# Designing an antibody Fv against YhbS

The target is the predicted N-acetyltransferase YhbS from Halolactibacillus: MLTDCFRVTTHTLTPDIYIELRNKVAFKPYAYEDVVIALRHTLFSIVIFDGDKPVAIGRVVGDGRIVFFIKDVVIDPDYQRQSLGKMIMNEIDGYIDMVGCDGAYIALMATPGTEGFYEHLGFIQRPNDGLGAGMVKFLHK

The starting Fv, numbered sequentially along each chain, is: VH: QVQLVQSGAEVKKPGSSVKVSCKASGYNFLKYFMNWVRQAPGQGLEWMGEIFPEFGIIYYNEKFKAKATITADKSTSTAYMELSSLRSEDTAVYYCARGSEHNLYLMGYWGQGTTVTVSS VL: DIQMTQSPSSLSASVGDRVTITCRASQDVLIKLNWYQQKPGKAPKLLIYYANGLESGVPSRFSGSGSGTDFTFTISSLQPEDIATYFCQQDQFDTLTFGGGTKVEIK

Predicted starting complex, target first:
Amino acid sequence: MLTDCFRVTTHTLTPDIYIELRNKVAFKPYAYEDVVIALRHTLFSIVIFDGDKPVAIGRVVGDGRIVFFIKDVVIDPDYQRQSLGKMIMNEIDGYIDMVGCDGAYIALMATPGTEGFYEHLGFIQRPNDGLGAGMVKFLHK
Amino acid sequence: QVQLVQSGAEVKKPGSSVKVSCKASGYNFLKYFMNWVRQAPGQGLEWMGEIFPEFGIIYYNEKFKAKATITADKSTSTAYMELSSLRSEDTAVYYCARGSEHNLYLMGYWGQGTTVTVSS
Amino acid sequence: DIQMTQSPSSLSASVGDRVTITCRASQDVLIKLNWYQQKPGKAPKLLIYYANGLESGVPSRFSGSGSGTDFTFTISSLQPEDIATYFCQQDQFDTLTFGGGTKVEIK
């Protein structure tokens, strides 16, 4: 059974695993050097293994108290629909509950079709009557 | 096996410099941060800085930025730390330390230390 | 810089005793607090990472707990080979800092 084989680990996201999982879902590639720098400043990370194979990741950035941004929630396409996303989010919730203040701002950018999943976890979908749209800008050099 | 073998003890006069080496073996030198930590006689530990050898990414403790120069030689898998304008308070044991396999940002493996003595 | 204050600075205990060492950070380090053992004349050895993670090969009698500014390191049953100085260290911020150490001796 696949669920019996999954091992959830924390603080174990390496540059190799980061690049491997993102490449599997064709996310924008970042240079290895930039990943090394970025992960040095990551608050919390998760890797789920099937045996020795990394099959899902996630990480949290922010100030560790007031603002948290969930990034790089990536599941290997061959492992979809096996609750790996929920496993990642459970670990992230546990971390933020431990370190965050009352009223901490927890944000993410949901991929299309995942909005309901995050709403079930208590996230507020934007825009709505009281809240404007989320905004993203990509730096070009 | 992971091994970090440091250069031998040094006795130096004030105003001179010293270059401590840390030769790595048993792993991919390019994929881990190498840290430098000092311990003055009878004192605690002080982190001096770290380098990621593949790209030369260096972070210094600001206290030591004018004193220490951290470098790495990819071809010999050796990290270096050079101390300049030595003073008696620079007398210490200097350690190199590498990250753990599961988290390269920890100090999981340590060299044996290099004693640097600065005396007039 | 983040100040790391350990208590006590030294202690003596008998074999089999439970030993507790505390570490206080001057600012919130979340959970990024590590513990090291240093035997005389030897390099430090990482025992506990990120408050409560046990490093590979470290005996289970060693443990850690805490978050924020207050952390505890425990040896559940002191053994003769545990005579050493123990250091806490934070890595939440760009400059890593160590506590002053706690010397543990056998009575």

All structures and binding outcomes here are computed predictions, with no measurements behind them.

## Step 1: Heavy-chain Phe55 to glutamate, light-chain Ile31 to methionine

With glutamate in place of heavy-chain Phe55 and methionine in place of light-chain Ile31, predicted affinity is far lower. Originally, Phe55 lies against target Tyr32 and Glu33, and Ile31 against target His11, Tyr95 and Met98. The variant cannot be placed reliably. Glutamate may repel Glu33, but either replacement could be responsible.

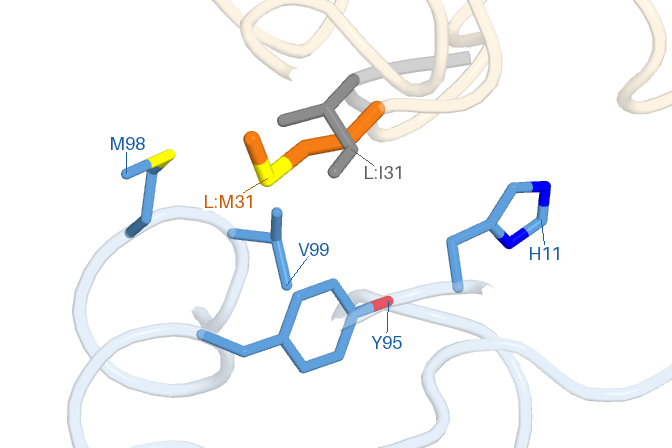
Methionine (orange) in place of light-chain Ile31 (gray), near target His11, Tyr95 and Met98 (blue). Here and below, any dashes link polar atoms that lie close in one sampled model; the description keeps to bonds found in a majority of the models.

## Step 2: Light-chain Leu30 to isoleucine

Isoleucine in place of light-chain Leu30 is expected to leave affinity about the same. Both isomers reach from CDR-L1 to target Gly64 and Val99, although light-chain Ser67 loses touch with target Met98. The starting design remains the running best.

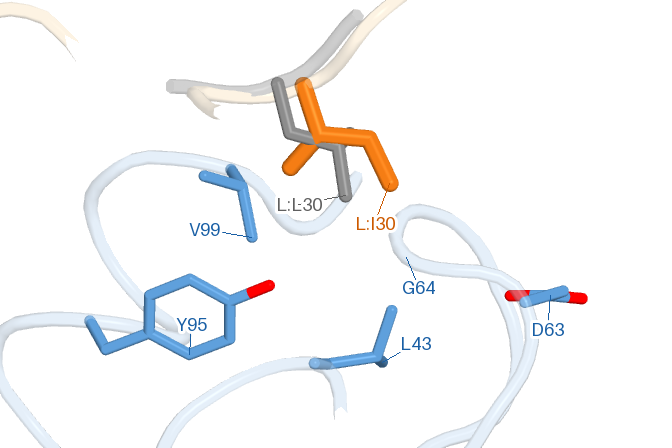
Isoleucine in place of light-chain Leu30, near target Gly64 and Val99.

## Step 3: Light-chain Tyr50 to threonine

Grafting threonine in place of light-chain Tyr50 loosens the modelled grip on the target. Both CDR-L2 side chains meet target His11, but threonine probably covers it less well than a ring. Light-chain Ile31 also shifts from target His11 to Phe44.

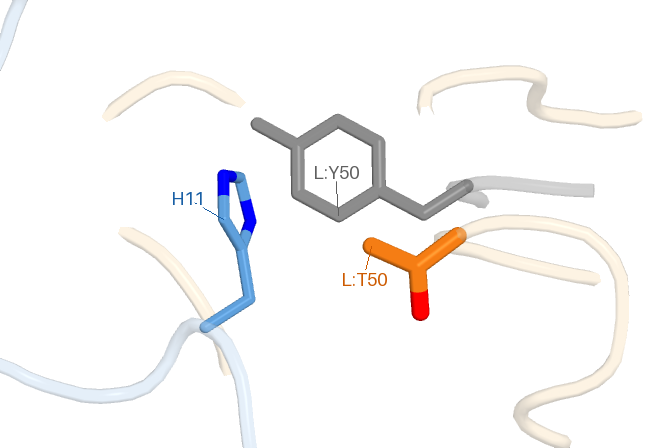
Threonine in place of light-chain Tyr50, beside target His11.

## Step 4: Heavy-chain Phe55 to tyrosine, light-chain Gln92 to serine

Were the binder to take tyrosine in place of heavy-chain Phe55 and serine in place of light-chain Gln92, predicted binding would hardly change. Tyrosine preserves the aromatic contact with target Tyr32 and Glu33, while serine gives up only a glancing touch on target Leu43. Neither is kept.

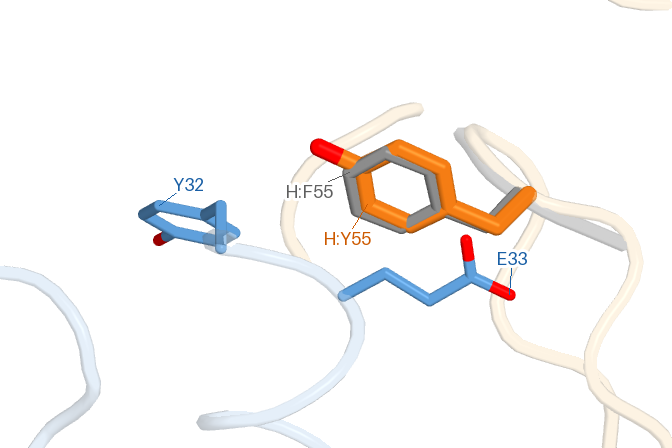
Tyrosine in place of heavy-chain Phe55, beside target Tyr32 and Glu33.

## Step 5: Heavy-chain Glu101 to aspartate, light-chain Leu96 to tyrosine

Introduced together, aspartate in place of heavy-chain Glu101 and tyrosine in place of light-chain Leu96 produce a predicted gain in binding. Leu96, in CDR-L3, makes no lasting contact, whereas tyrosine rests against target Arg40 and hydrogen-bonds to it. Nearby, light-chain Asp94 gains hydrogen bonds to target Arg40 and His41. Position 101 merely stops grazing target Thr14, so tyrosine is the likelier cause, though it is not tested alone. Both replacements enter the running best.

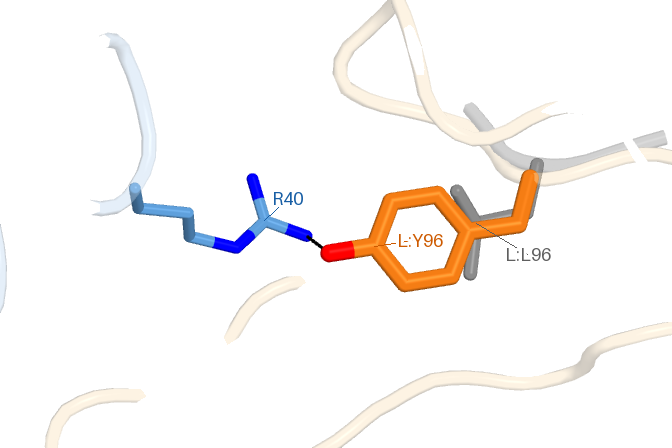
Tyrosine in place of light-chain Leu96, beside target Arg40.

## Step 6: Heavy-chain Tyr105 to glutamine, light-chain Tyr96 to tryptophan

Once glutamine stands in place of heavy-chain Tyr105 and tryptophan in place of light-chain Tyr96, the computed interaction weakens sharply. Tyr105, in CDR-H3, hydrogen-bonds to the backbone of target Val36 and lies against target Leu39 and Arg40. Glutamine engages only Arg40, albeit with new hydrogen bonds. Tryptophan touches Arg40 without bonding to it, and light-chain Asp94 loses its recently gained bonds, so both replacements may contribute.

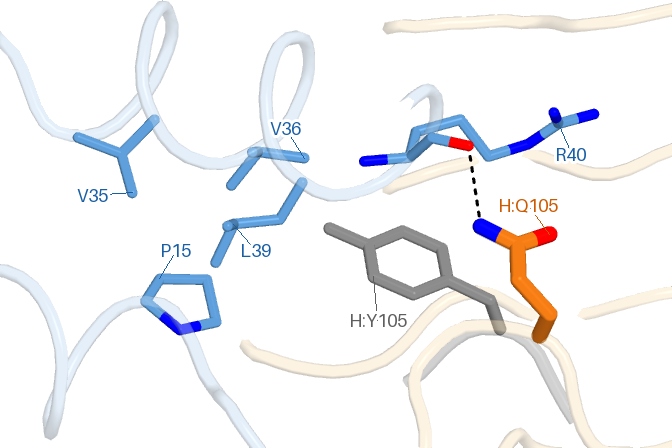
Glutamine in place of heavy-chain Tyr105, near target Val36, Leu39 and Arg40.

## Step 7: Heavy-chain Phe52 to valine

With valine in place of heavy-chain Phe52, predicted affinity is much lower. The CDR-H2 ring covers Tyr32 and Val36 on a target helix. Valine is probably too short to span them, though no dependable model of the complex emerges to confirm this.

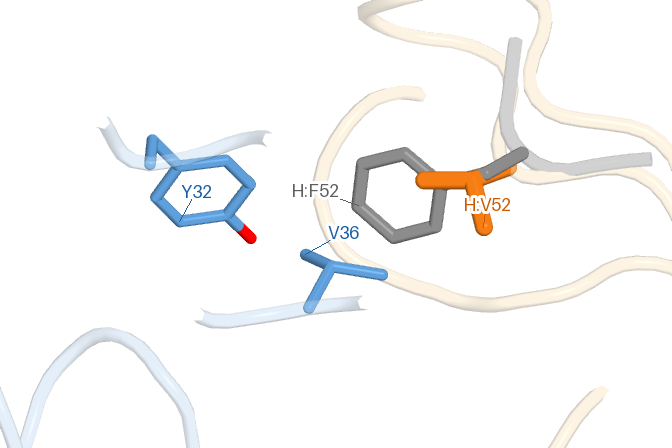
Valine in place of heavy-chain Phe52, near target Tyr32 and Val36.

## Step 8: Heavy-chain Phe55 to tryptophan, light-chain Leu30 to tyrosine

Tryptophan in place of heavy-chain Phe55, with tyrosine in place of light-chain Leu30, is expected to lower affinity greatly. Phe55 fits against target Tyr32 and Glu33, and Leu30 against target Gly64 and Val99. Either larger side chain may crowd its site, but the variant's position on the target is too uncertain to tell.

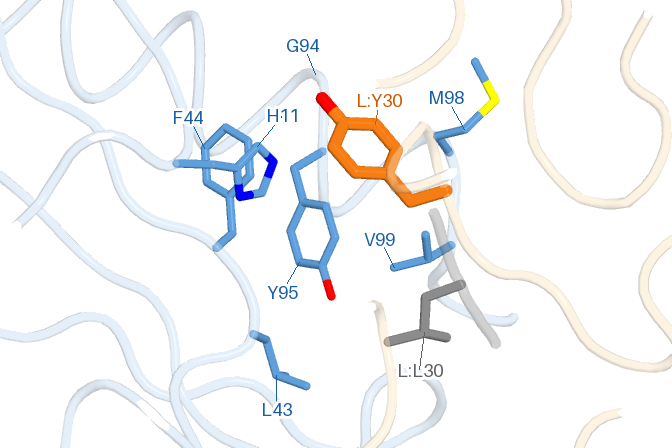
Tyrosine in place of light-chain Leu30, near target Tyr95, Met98 and Val99.

## Step 9: Heavy-chain Tyr105 to glutamate

Grafting glutamate in place of heavy-chain Tyr105 severely loosens the predicted grip. Glutamate still touches target Arg40 but forms no salt bridge, and the links to target Val36 and Leu39 vanish. An opposite charge apparently cannot substitute for tyrosine's fit.

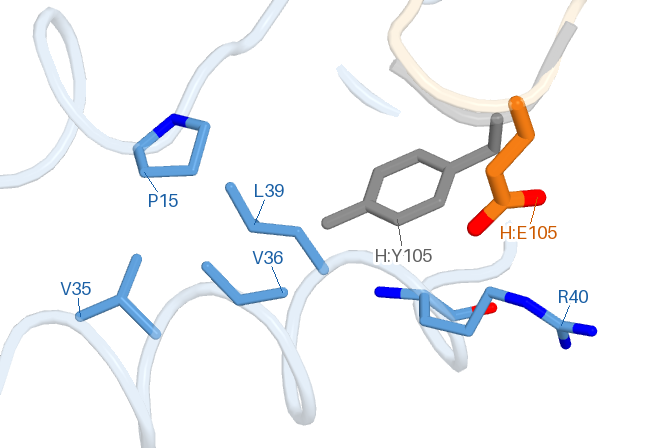
Glutamate in place of heavy-chain Tyr105, near target Val36, Leu39 and Arg40.

## Step 10: Heavy-chain Tyr105 to tryptophan

Were the binder to take tryptophan in place of heavy-chain Tyr105, the result would be a large predicted loss of binding. Contact with target Leu39 and Arg40 survives, but the hydrogen bond to the target's Val36 backbone does not. This suggests that the hydroxyl matters, although added bulk may also hurt.

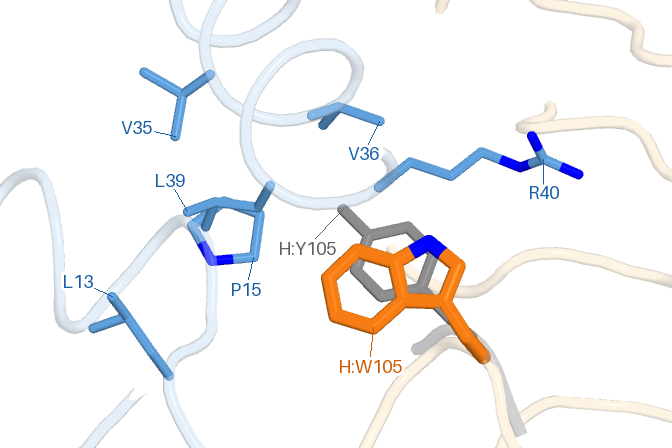
Tryptophan in place of heavy-chain Tyr105, near target Val36, Leu39 and Arg40.

## Step 11: Heavy-chain Ile57 to tyrosine and Tyr105 to phenylalanine

Introduced into the heavy chain, tyrosine in place of Ile57 and phenylalanine in place of Tyr105 produce a steep loss in computed binding. Phenylalanine retains the ring contacts but cannot hydrogen-bond to target Val36. Ile57 touches target Glu33, Val36 and Ile37, whereas tyrosine meets only Ile37. The result again fits a role for the Tyr105 hydroxyl, without isolating it.

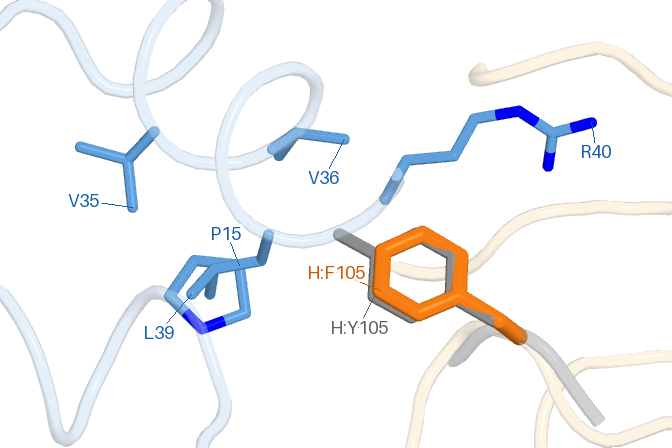
Phenylalanine in place of heavy-chain Tyr105, near target Val36, Leu39 and Arg40.

## Step 12: Heavy-chain Tyr59 to isoleucine, light-chain Lys32 to glycine

Once isoleucine stands in place of heavy-chain Tyr59 and glycine in place of light-chain Lys32, the modelled interaction weakens. Isoleucine maintains contact with target Arg40. Glycine forfeits lysine's hydrogen bond to the target's Thr42 backbone and its contact with target Leu43, a plausible cause that cannot be separated from the heavy-chain replacement.

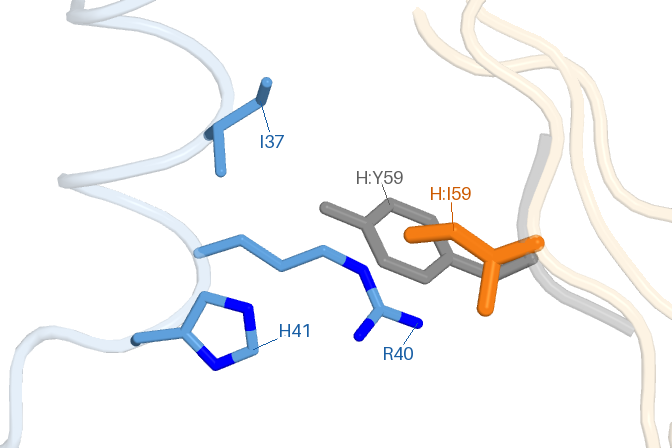
Isoleucine in place of heavy-chain Tyr59, near target Ile37, Arg40 and His41.

## Step 13: Heavy-chain Asn103 to aspartate

With aspartate in place of heavy-chain Asn103, expected affinity is lower. Asparagine hydrogen-bonds to the backbone of target His11, which aspartate only brushes. The site probably needs a donor, which an amide supplies and a carboxylate lacks.

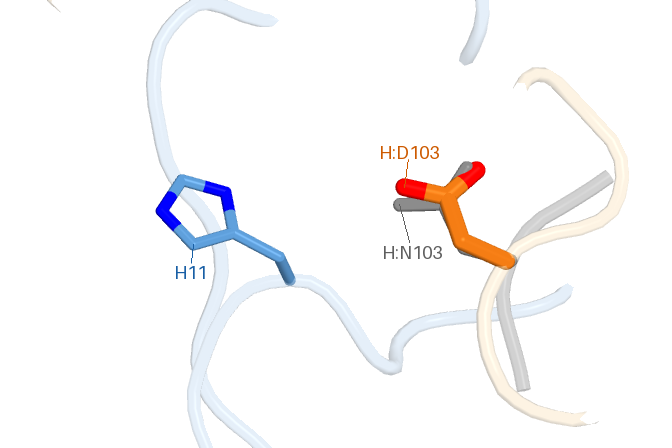
Aspartate in place of heavy-chain Asn103, beside target His11.

## Step 14: Heavy-chain Leu104 to isoleucine

Isoleucine in place of heavy-chain Leu104 is expected to raise affinity, and it joins the running best. Leucine touches target Thr14 and Pro15, and isoleucine only Pro15, so the contacts do not explain the gain. Branching nearer the backbone may steady CDR-H3.

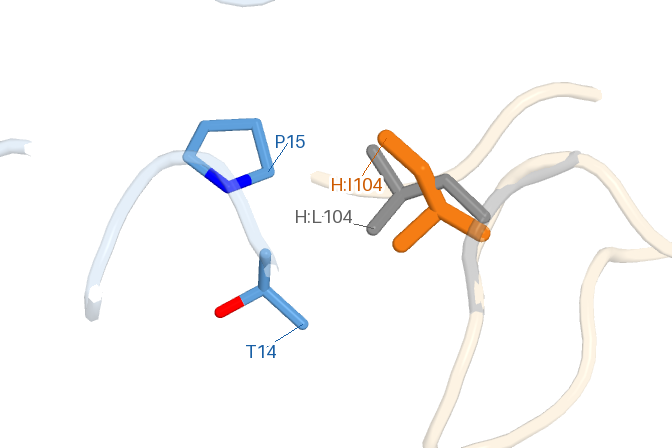
Isoleucine in place of heavy-chain Leu104, near target Thr14 and Pro15.

## Step 15: Heavy-chain Tyr105 to alanine, light-chain Tyr50 to tryptophan

Grafting alanine in place of heavy-chain Tyr105 and tryptophan in place of light-chain Tyr50 greatly loosens the predicted grip, leaving no trustworthy bound arrangement. Alanine lacks the ring and hydroxyl that engage target Val36, Leu39 and Arg40. That may suffice to explain the loss, while tryptophan's effect beside target His11 remains unknown.

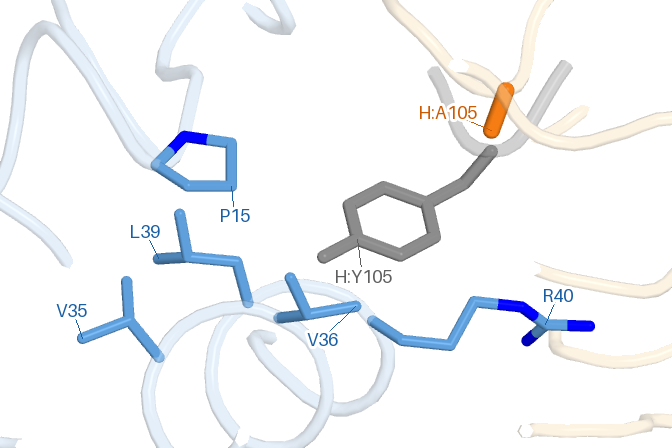
Alanine in place of heavy-chain Tyr105, near target Val36, Leu39 and Arg40.

## Step 16: Heavy-chain Ser100 to alanine, light-chain Ile31 to threonine

Were the binder to take alanine in place of heavy-chain Ser100 and threonine in place of light-chain Ile31, predicted binding would improve. Neither residue at position 100 makes sustained target contact, and the smaller, more polar threonine meets target Tyr95 and Met98 as isoleucine does. The contacts leave the gain unexplained, and neither replacement can claim it alone. Both are kept.

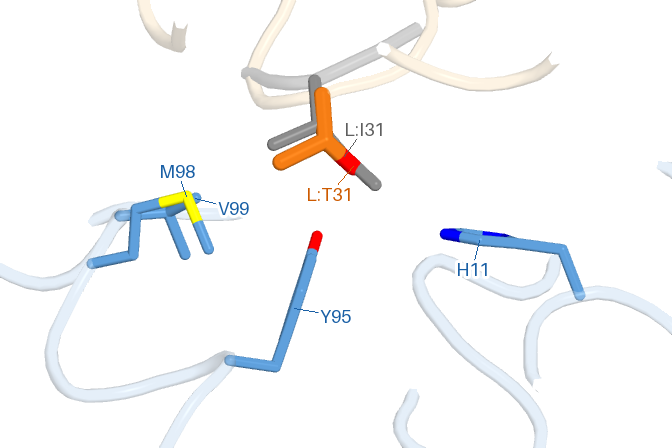
Threonine in place of light-chain Ile31, near target Tyr95 and Met98.

## The resulting design

The best design overall carries heavy-chain Ala100, Asp101 and Ile104 with light-chain Thr31 and Tyr96. It is predicted to bind far better than the starting Fv, through a confidently modelled interface.

Its sequence is: VH: QVQLVQSGAEVKKPGSSVKVSCKASGYNFLKYFMNWVRQAPGQGLEWMGEIFPEFGIIYYNEKFKAKATITADKSTSTAYMELSSLRSEDTAVYYCARGADHNIYLMGYWGQGTTVTVSS VL: DIQMTQSPSSLSASVGDRVTITCRASQDVLTKLNWYQQKPGKAPKLLIYYANGLESGVPSRFSGSGSGTDFTFTISSLQPEDIATYFCQQDQFDTYTFGGGTKVEIK

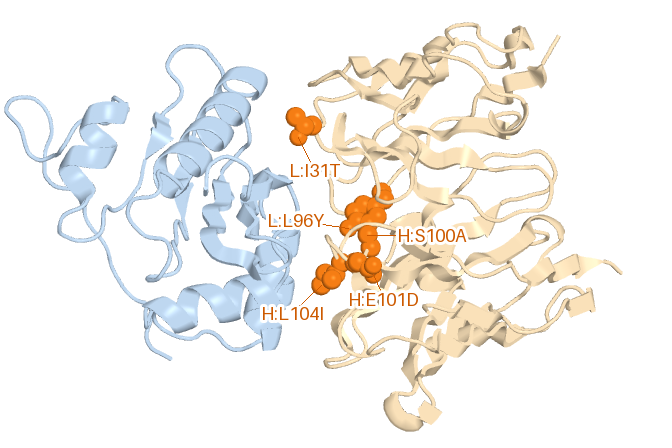
The final complex, with the target pale blue, the binder pale orange and the replaced side chains as orange spheres.

## What the target wants from a binder

The predictions favor a close fit around the target's helical stretch from Tyr32 to His41. Heavy-chain position 105 calls for tyrosine, apparently for both its ring and its hydrogen bond to the target backbone. In heavy-chain CDR-H2, the models favor phenylalanine at 52, accept phenylalanine or tyrosine at 55, and retain isoleucine at 57. Target Arg40 takes salt bridges from heavy-chain Glu50 and light-chain Asp94, and a hydrogen bond from light-chain Tyr96.

Around this core, the favored design offers the target backbone hydrogen-bond donors at heavy-chain Asn103 and light-chain Lys32. It also sets the ring of light-chain Tyr50 against target His11 and the branched heavy-chain Ile104 against target Pro15.

The predictions argue against replacing heavy-chain Tyr105, shrinking heavy-chain Phe52 or light-chain Tyr50, and making heavy-chain Asn103 acidic. Less certainly, since these come only in pairs, they discourage glutamate or tryptophan at heavy-chain 55, tyrosine at heavy-chain 57 or light-chain 30, and glycine at light-chain 32.